# Reading a minibinder's interface with a LytTR-type domain

A tyrosine on a loop, with an arginine on either side, is the landmark of this binding site. It belongs to an HTH LytTR-type domain-containing protein from Sphingobacterium, and the sequence below may be just one domain of that protein. The binder is a 64-residue minibinder with three helices. Every structure and every effect described here is computed, not measured.

Target: MLVDLNKIFLRMQIEMTALKEMIVTYEALQTKLEDERGGDLSDAIKLAPCLGVKYGYEDNYVALDGIAFIKSSAKKLLTLTSSKEYTHNYSLETLMKVLDHDQYYLMYRRYIVHRSIIKGYRALDNSILTIELKPSFEKQDDILVSRYRAADFKRWFDKK

Starting binder: SEKLWNELYALMRELAPKDPPVFAEVLGRLLKKYPNFDDMDDKEVGNFMTDMDVEFELERRRRQ

Folding the sequences together gives this model.
Amino acid sequence: MLVDLNKIFLRMQIEMTALKEMIVTYEALQTKLEDERGGDLSDAIKLAPCLGVKYGYEDNYVALDGIAFIKSSAKKLLTLTSSKEYTHNYSLETLMKVLDHDQYYLMYRRYIVHRSIIKGYRALDNSILTIELKPSFEKQDDILVSRYRAADFKRWFDKK
Amino acid sequence: SEKLWNELYALMRELAPKDPPVFAEVLGRLLKKYPNFDDMDDKEVGNFMTDMDVEFELERRRRQ
């Protein structure tokens, strides 16, 4: 049965006349966090950049280059070297502004994945990619890359 | 841009007949996520397209 696409569009467009709601930008939040940190950068060589996270009720810090996997739902964060599951309070878009884009990829705005935990990818019939993670990370949700991002992901993943 | 909107409409024309109930469900969710659908800029249109492409596939898997 073929759905009348124009009828669906019209109905949904009528419902979309509400609001120009802007998501409060993470930039304002990041600026506020940077001001509150007030860090002295003179020791930058001695300290790797770190991200504040939680483990249960404990405040922890993880190296930015040591993060393996970040998920927006449930606020989960995994590292490359520990089996601990941390929690975080950041948006993934904010995190991508501080992470090294050569090592990290933002998947479908739901996951940030370190290059080293990706085993490979397969193309589906509709040109969507399914991403295979290494065994220690394979229990995560299905990770897909849209056909519209597939070429960009392949260039990113395959360039080393 | 008109080219990017035409690509979005082409995607919808592809997906709707494949699985109309899933398409309607996904479209409804995305229209709430993008309440300014008529005025989306190119970045938002691109995000809408990638969301629809992936959400359609995920929703079909969930219902199987």
């Amino acid at each position: 049965m073929l759905v009348d696409l124009n009828k669906i569009f019209l109905r949904m467009q009528i419902e979309m006349t509400a609001l120009k709601e802007m998501i409060v930008t993470y930039e304002a939040l990041q600026t506020k966090l940077e001001d509150e940190r007030g860090g002295d950068l003179s020791d930058a060589i001695k300290l790797a950049p770190c991200l504040g996270v939680k483990y249960g009720y404990e405040d922890n810090y993880v190296a930015l280059d040591g993060i393996a996997f970040i998920k927006s739902s449930a606020k989960k964060l995994l590292t490359l070297t520990s089996s601990k599951e941390y929690t975080h309070n950041y948006s993934l878009e904010t995190l991508m502004k501080v992470l090294d884009h050569d090592q990290y990829y933002l998947m479908y705005r739901r996951y940030i994945v370190h290059r080293s935990i990706i085993k490979g990818y397969r193309a589906l019939d509709n040109s969507i990619l399914t991403i295979e993670l290494k065994p220690s990370f394979e229990k995560q949700d299905d990770i897909l890359v849209s056909r519209y991002r597939a070429a960009d992901f392949k260039r990113w993943f395959d360039k080393k | 841009s008109e080219k990017l909107w035409n690509e979005l409409y082409a995607l919808m024309r592809e997906l709707a007949p494949k699985d109309p109930p899933v398409f309607a469900e996904v479209l409804g969710r995305l229209l709430k996520k993008y309440p300014n659908f008529d005025d989306m800029d190119d970045k938002e249109v691109g995000n809408f397209m990638t969301d629809m492409d992936v959400e359609f596939e995920l929703e079909r898997r969930r219902r199987q």

At the start, binder helix 3 supplies most of the contacts, running past the target's R109, its S146–R149 loop and the strand residues L124, I128 and L144. Helix 1 reaches the same loop. Mutations always refer to the binder, and each variant is made from and compared with the current lead, initially the starting design.

## Helix 1 and the surrounding scaffold

Does E14→P/K18→W improve predicted binding to the target? No, it makes it far worse. In the lead, binder E14 forms a salt bridge with the target's R147, while K18, also in helix 1, has no steady partner. The variant cannot be placed reliably on the target. Proline removes the charge and tends to disrupt a helix, either of which could matter, though the tryptophan may share the blame.

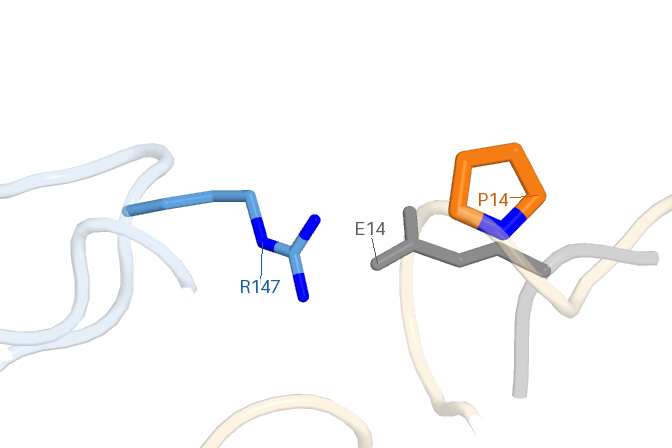
E14→P near target R147, laid onto the lead's pose, with the old side chain gray, the new one orange and target residues blue. Each close-up shows one of several predicted models, with close polar atoms joined by dashes; a bond that most other predictions lack is treated as absent in the text.

Does R13→D/P20→K/L31→F/D38→E give the binder better predicted affinity than the current lead has? No, poorer affinity. These positions lie in helix 1, helix 2 and a loop, and none keeps a steady contact with the target in the lead. The variant's position on the target is uncertain, and the contacts do not explain why. An indirect effect on the binder's fold is possible.

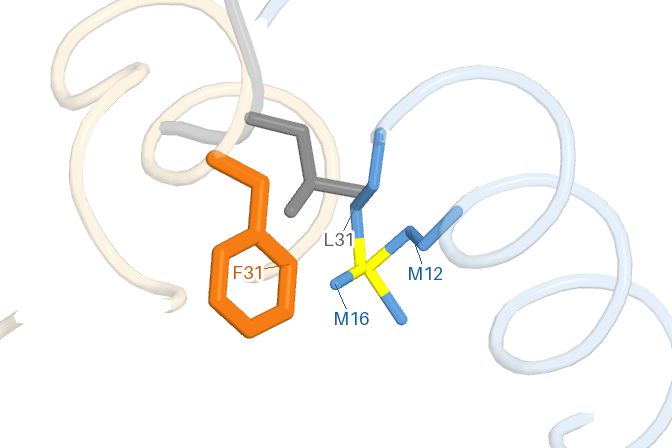
L31→F with the target's M12 and M16.

## Helix 3 against the arginine-bearing loops

Does P20→L/D38→E/T50→D/V54→A render the binder less effective in the prediction? Yes, far less effective. Of these positions, only the two in helix 3 touch the target in the lead: T50 rests against its S146 and R149, and V54 against Y108, L144 and S146. No convincing arrangement emerges for the variant. Shrinking valine to alanine may leave a gap in a largely nonpolar patch, but no mutation is tested alone.

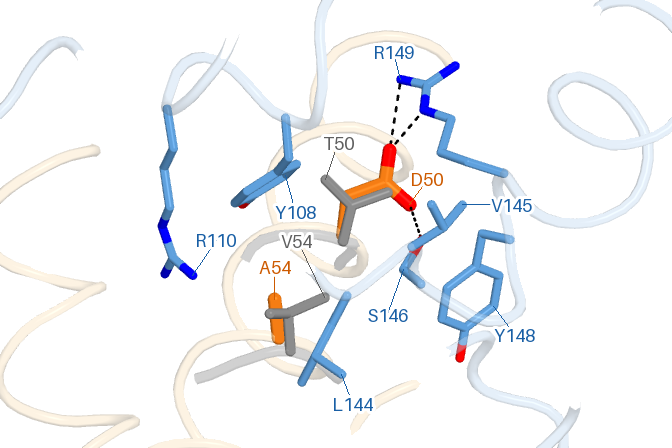
T50→D and V54→A among target residues including Y108, L144, S146 and R149.

Is A16→P/D38→E/N47→D/D51→E predicted to be a stronger binder? No, a much weaker one. In the lead, binder N47 lies against the target's R109 and D51 forms a salt bridge with it, while A16 and D38 make no lasting contact. Acids should suit an arginine, yet the variant has no dependable placement. The proline introduced into helix 1 is a plausible culprit, though an unproven one.

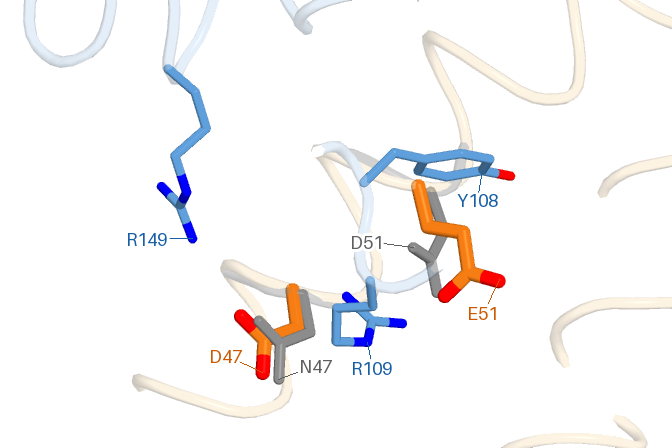
N47→D and D51→E, laid onto the lead's pose, near target Y108, R109 and R149.

True or false: compared with the current lead, T50→I changes predicted binding very little. False; binding improves, and this variant becomes the lead. Isoleucine keeps threonine's contacts with the target's S146 and R149 and also reaches Y108 and Y148. The binder shifts, and its Y34, N47 and D51 lose their contacts with target R109. The larger nonpolar side chain apparently gains enough against the tyrosines to outweigh those losses.

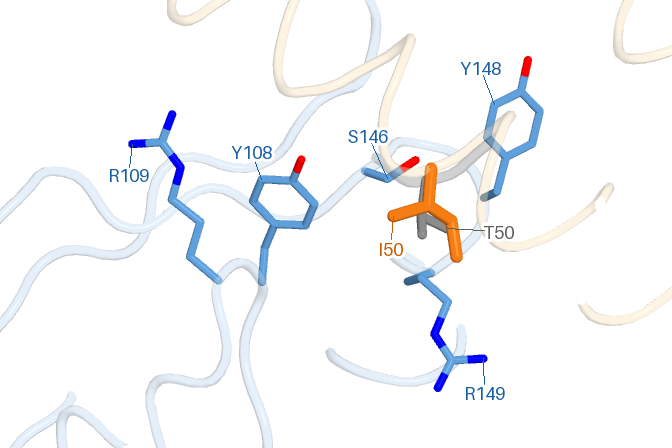
T50→I with target Y108, R109, S146, Y148 and R149.

If you tried M49→R, what would you anticipate for binding? The prediction is a decline. Arginine at this helix 3 position lies against the target's Y148 just as methionine does, but the binder moves and its L11 loses contact with that tyrosine. That loss may account for the result, as may adding positive charge near a loop that already carries arginines. The lead keeps M49.

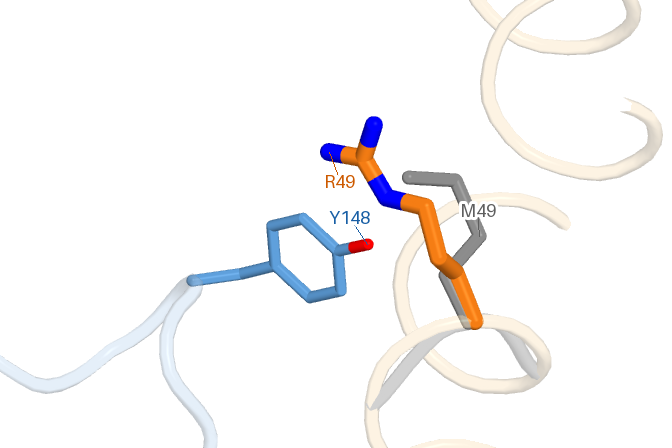
M49→R beside target Y148, with the old binder laid onto the new pose.

## Where helices 1 and 3 meet the target

Does L11→M/D53→Q improve predicted binding? No, it makes it far worse. In the lead, binder L11 touches the target's Y148. D53 nestles among target I128, S146, R147 and Y148, hydrogen-bonding to S146 and the R147 backbone and forming a salt bridge with the R147 side chain. The variant finds no trustworthy fit. Glutamine is longer and uncharged, so it probably cannot reproduce that network, although the methionine's part is unknown.

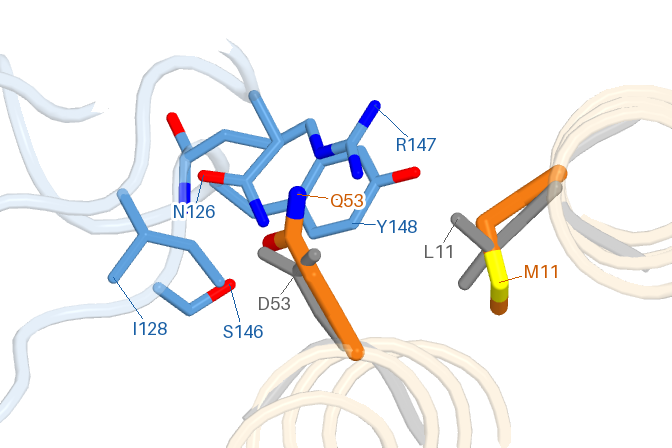
D53→Q and L11→M, laid onto the lead's pose, near target I128, S146, R147 and Y148.

Does L11→M/E14→L/I50→M/V54→Y give better predicted affinity than the current lead has? No, far poorer affinity. All of these positions touch the target in the lead, and the variant's binding geometry is unresolved. Leucine cannot keep E14's salt bridge to target R147, methionine lacks the branched shape of I50, and tyrosine may be too bulky for V54's place against target Y108 and L144. Their effects cannot be separated.

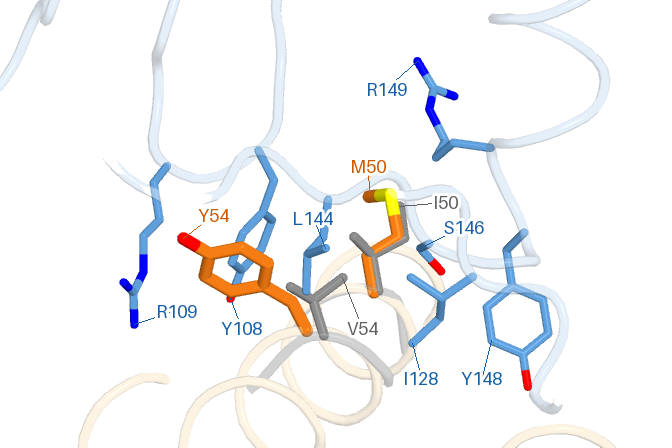
V54→Y and I50→M, laid onto the lead's pose, with target residues including Y108, L144, S146 and Y148.

Does E14→A render the binder less effective in the prediction? Yes, less effective. The salt bridge to the target's R147 disappears, alanine makes no steady contact in its place, and the binder shifts. Since alanine suits a helix well and nothing else is mutated, the missing charge pair is the likeliest cause.

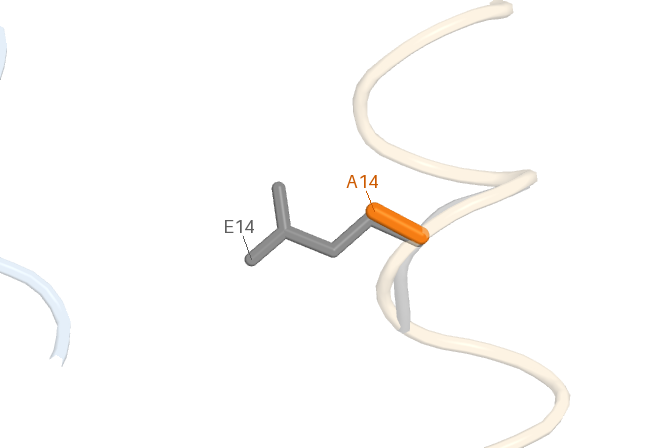
E14→A, with the old binder laid onto the new pose and no target residue close enough to draw.

## The edges of the site

Is E55→F/R61→I predicted to be a stronger binder? No, it is far weaker. In the current lead, binder E55 touches and hydrogen-bonds to the target's Y108 and forms a salt bridge with R109. Farther along helix 3, R61 pairs with target D142. The variant cannot be positioned with any assurance. Both mutations put a nonpolar side chain opposite a charged partner, which probably leaves those charges unsatisfied.

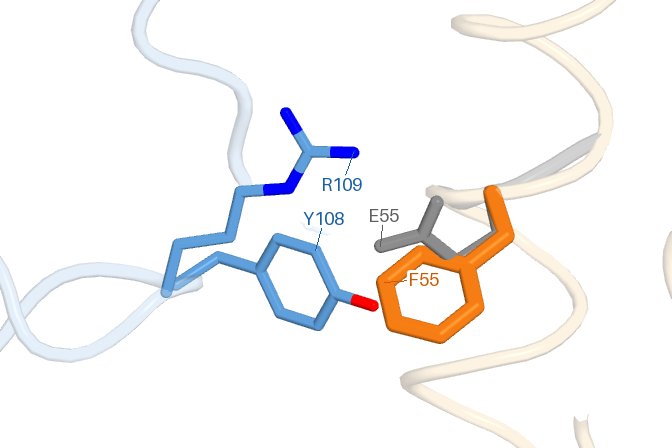
E55→F, laid onto the lead's pose, beside target Y108 and R109.

True or false: M49→F/L58→R changes predicted binding very little. False; binding deteriorates sharply. In the lead, binder M49 rests on the target's Y148 and L58 on its L144. How the variant would sit is unclear. Arginine is a poor chemical match for a leucine surface, and a rigid phenylalanine may fit less easily than a flexible methionine, so either mutation could be responsible.

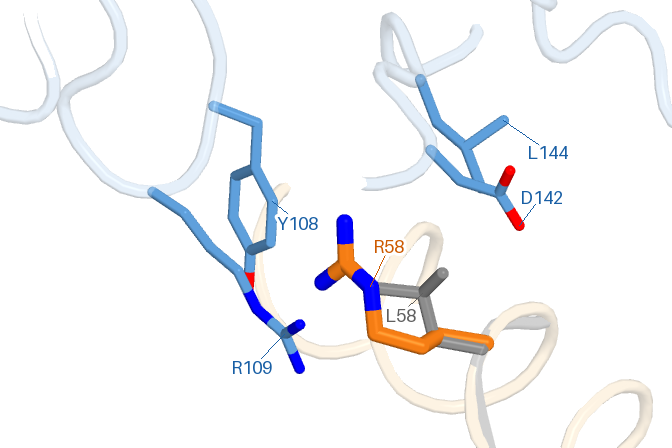
L58→R, laid onto the lead's pose, with target Y108, R109, D142 and L144.

If you tried E14→D/L15→K/K18→S/D51→L, what would you anticipate? The prediction is a large decline, with no reliable model of the complex. In the lead, binder L15 only grazes target R147, and K18 only grazes N126. Aspartate keeps E14's charge but may be too short to reach R147, while leucine cannot make D51's hydrogen bond to target Y108. Lysine at 15 might also repel R147.

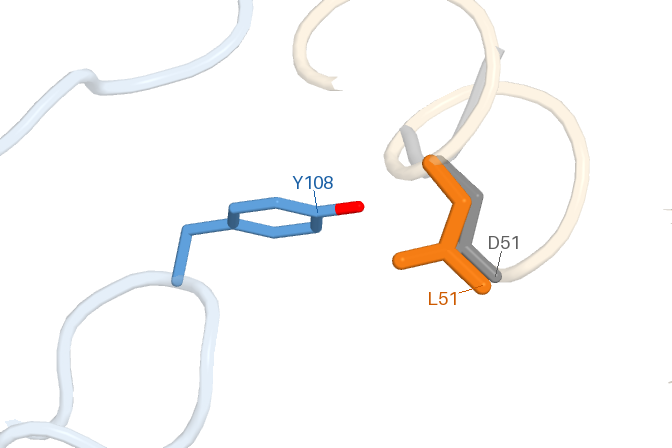
D51→L, laid onto the lead's pose, next to target Y108.

## The arginine-lined face and the binder's periphery

Does K33→E/M49→R/I50→D/D51→E improve predicted binding? Yes, and this variant becomes the lead. In helix 2, K33 has no steady partner, whereas E33 forms salt bridges with the target's R109 and R110. D50 gives up isoleucine's tyrosine contacts but hydrogen-bonds to target S146 and pairs with R149. E51 trades a hydrogen bond to target Y108 for packing against it and a salt bridge with R109, while R49 stays against Y148.

The binder shifts, so that its Y34 regains a hydrogen bond to target R109, D53 loses its bond to S146, and E55 no longer packs against Y108. Better charge matching probably drives the gain, but no single mutation can take the credit. R49 lowers predicted binding when tried alone, and D50 and E51 each appear in an earlier, poorer combination, so context matters.

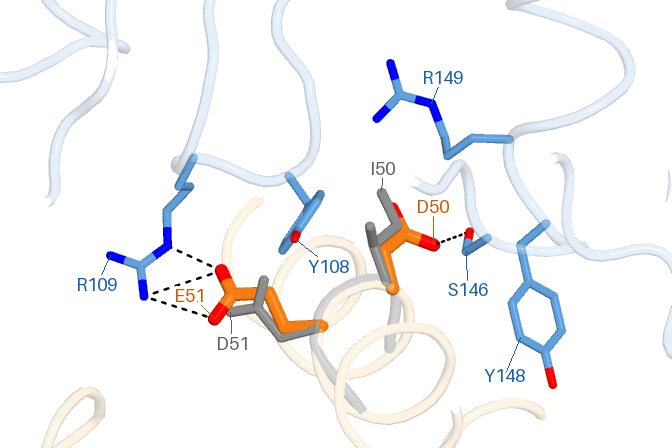
I50→D and D51→E near target Y108, R109, S146 and R149, with the old binder laid onto the new pose.

Does L11→Y/D53→E give better predicted affinity than the current lead has? No, far poorer affinity. Binder L11 only brushes the target's R147 and Y148 in this lead, and tyrosine settles against Y148. E53 keeps aspartate's contacts, including the salt bridge and backbone hydrogen bond to R147. The contacts therefore do not explain the drop, though both replacements are larger and may strain the fit.

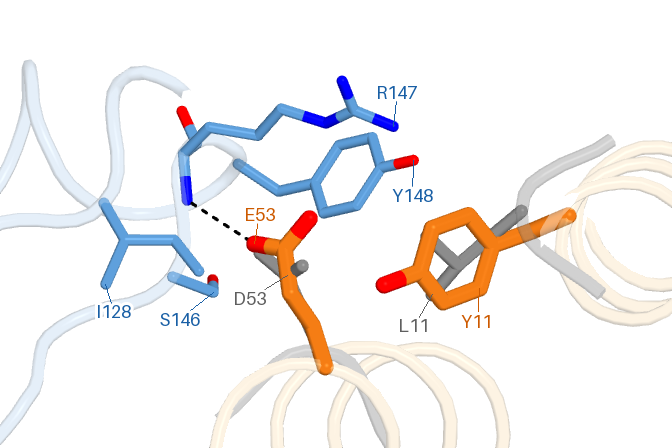
D53→E and L11→Y with target I128, S146, R147 and Y148.

Does E14→R render the binder less effective in the prediction? Yes, far less effective. The glutamate that pairs with the target's R147 becomes a like charge, and the variant has no well-defined place on the target. Removing this charge with alanine hurts an earlier lead, and reversing it here hurts more, which suggests repulsion on top of a lost salt bridge.

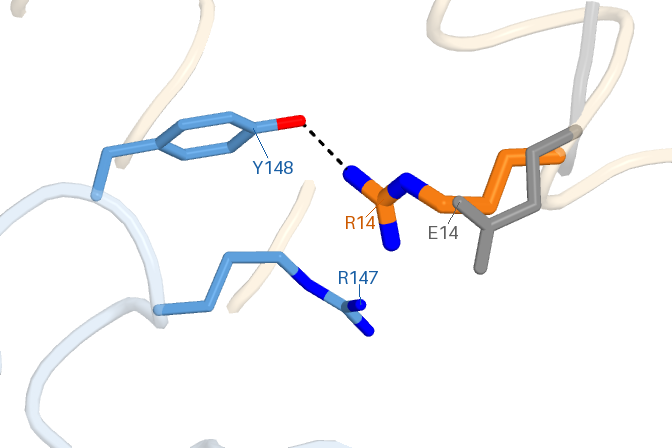
E14→R near target R147 and Y148.

Is E2→R/P17→E predicted to be a stronger binder? Yes, stronger, and it becomes the lead. Neither helix 1 position holds a steady contact with the target before or after, so direct contacts offer no explanation. Replacing proline may steady the helix that carries E14, but that is an inference, and the mutations are not tested separately.

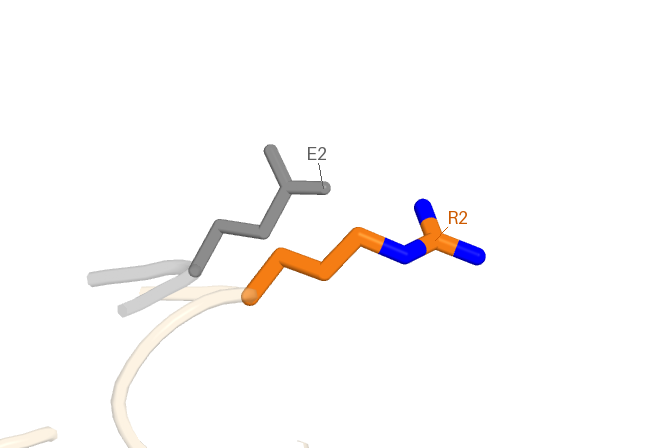
E2→R, with no target residue close enough to draw.

## The assembled interface

This last variant is the best overall, with a confidently modelled interface and far better predicted binding than the starting design. It carries E2→R/P17→E/K33→E/M49→R/T50→D/D51→E, with position 50 arriving by way of isoleucine.

Final binder: SRKLWNELYALMRELAEKDPPVFAEVLGRLLKEYPNFDDMDDKEVGNFRDEMDVEFELERRRRQ

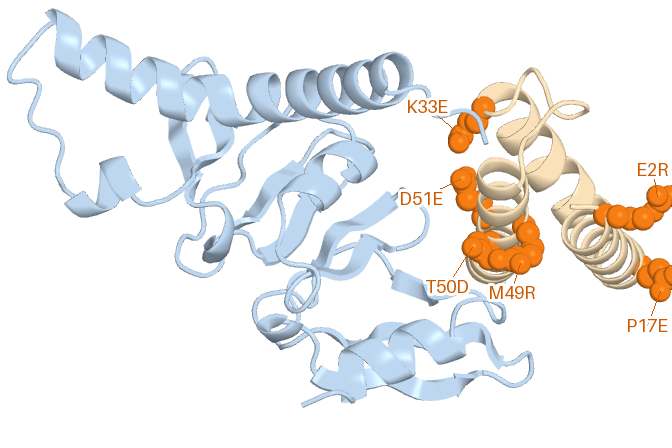
The whole final complex, with the target pale blue, the binder pale orange and side chains that differ from the start as orange spheres.

The predictions favor a binder that answers the target's arginines with acids. Binder E14 and D53 face R147, with the clearest evidence for glutamate at 14, while E33 and E51 face R109 and R110. Position 50 can work as isoleucine against the target's tyrosines or, alongside other mutations, as aspartate against S146 and R149.

The favored design also covers the target's Y148 with E7, L11 and R49, although R49 has no demonstrated benefit of its own. It keeps modest nonpolar side chains, V54 and L58, against target L144. Around them, binder E55 and E57 hydrogen-bond to target Y108 and N126, and basic K43 and R61 meet the acidic E93 and D142.

The predictions argue most clearly against removing or reversing the charge at 14. On the weaker evidence of combined mutations, they also disfavor new prolines in helix 1, longer side chains at 53, large size changes at 54, a positive charge at 58, and nonpolar replacements for the charged residues at 51, 55 and 61.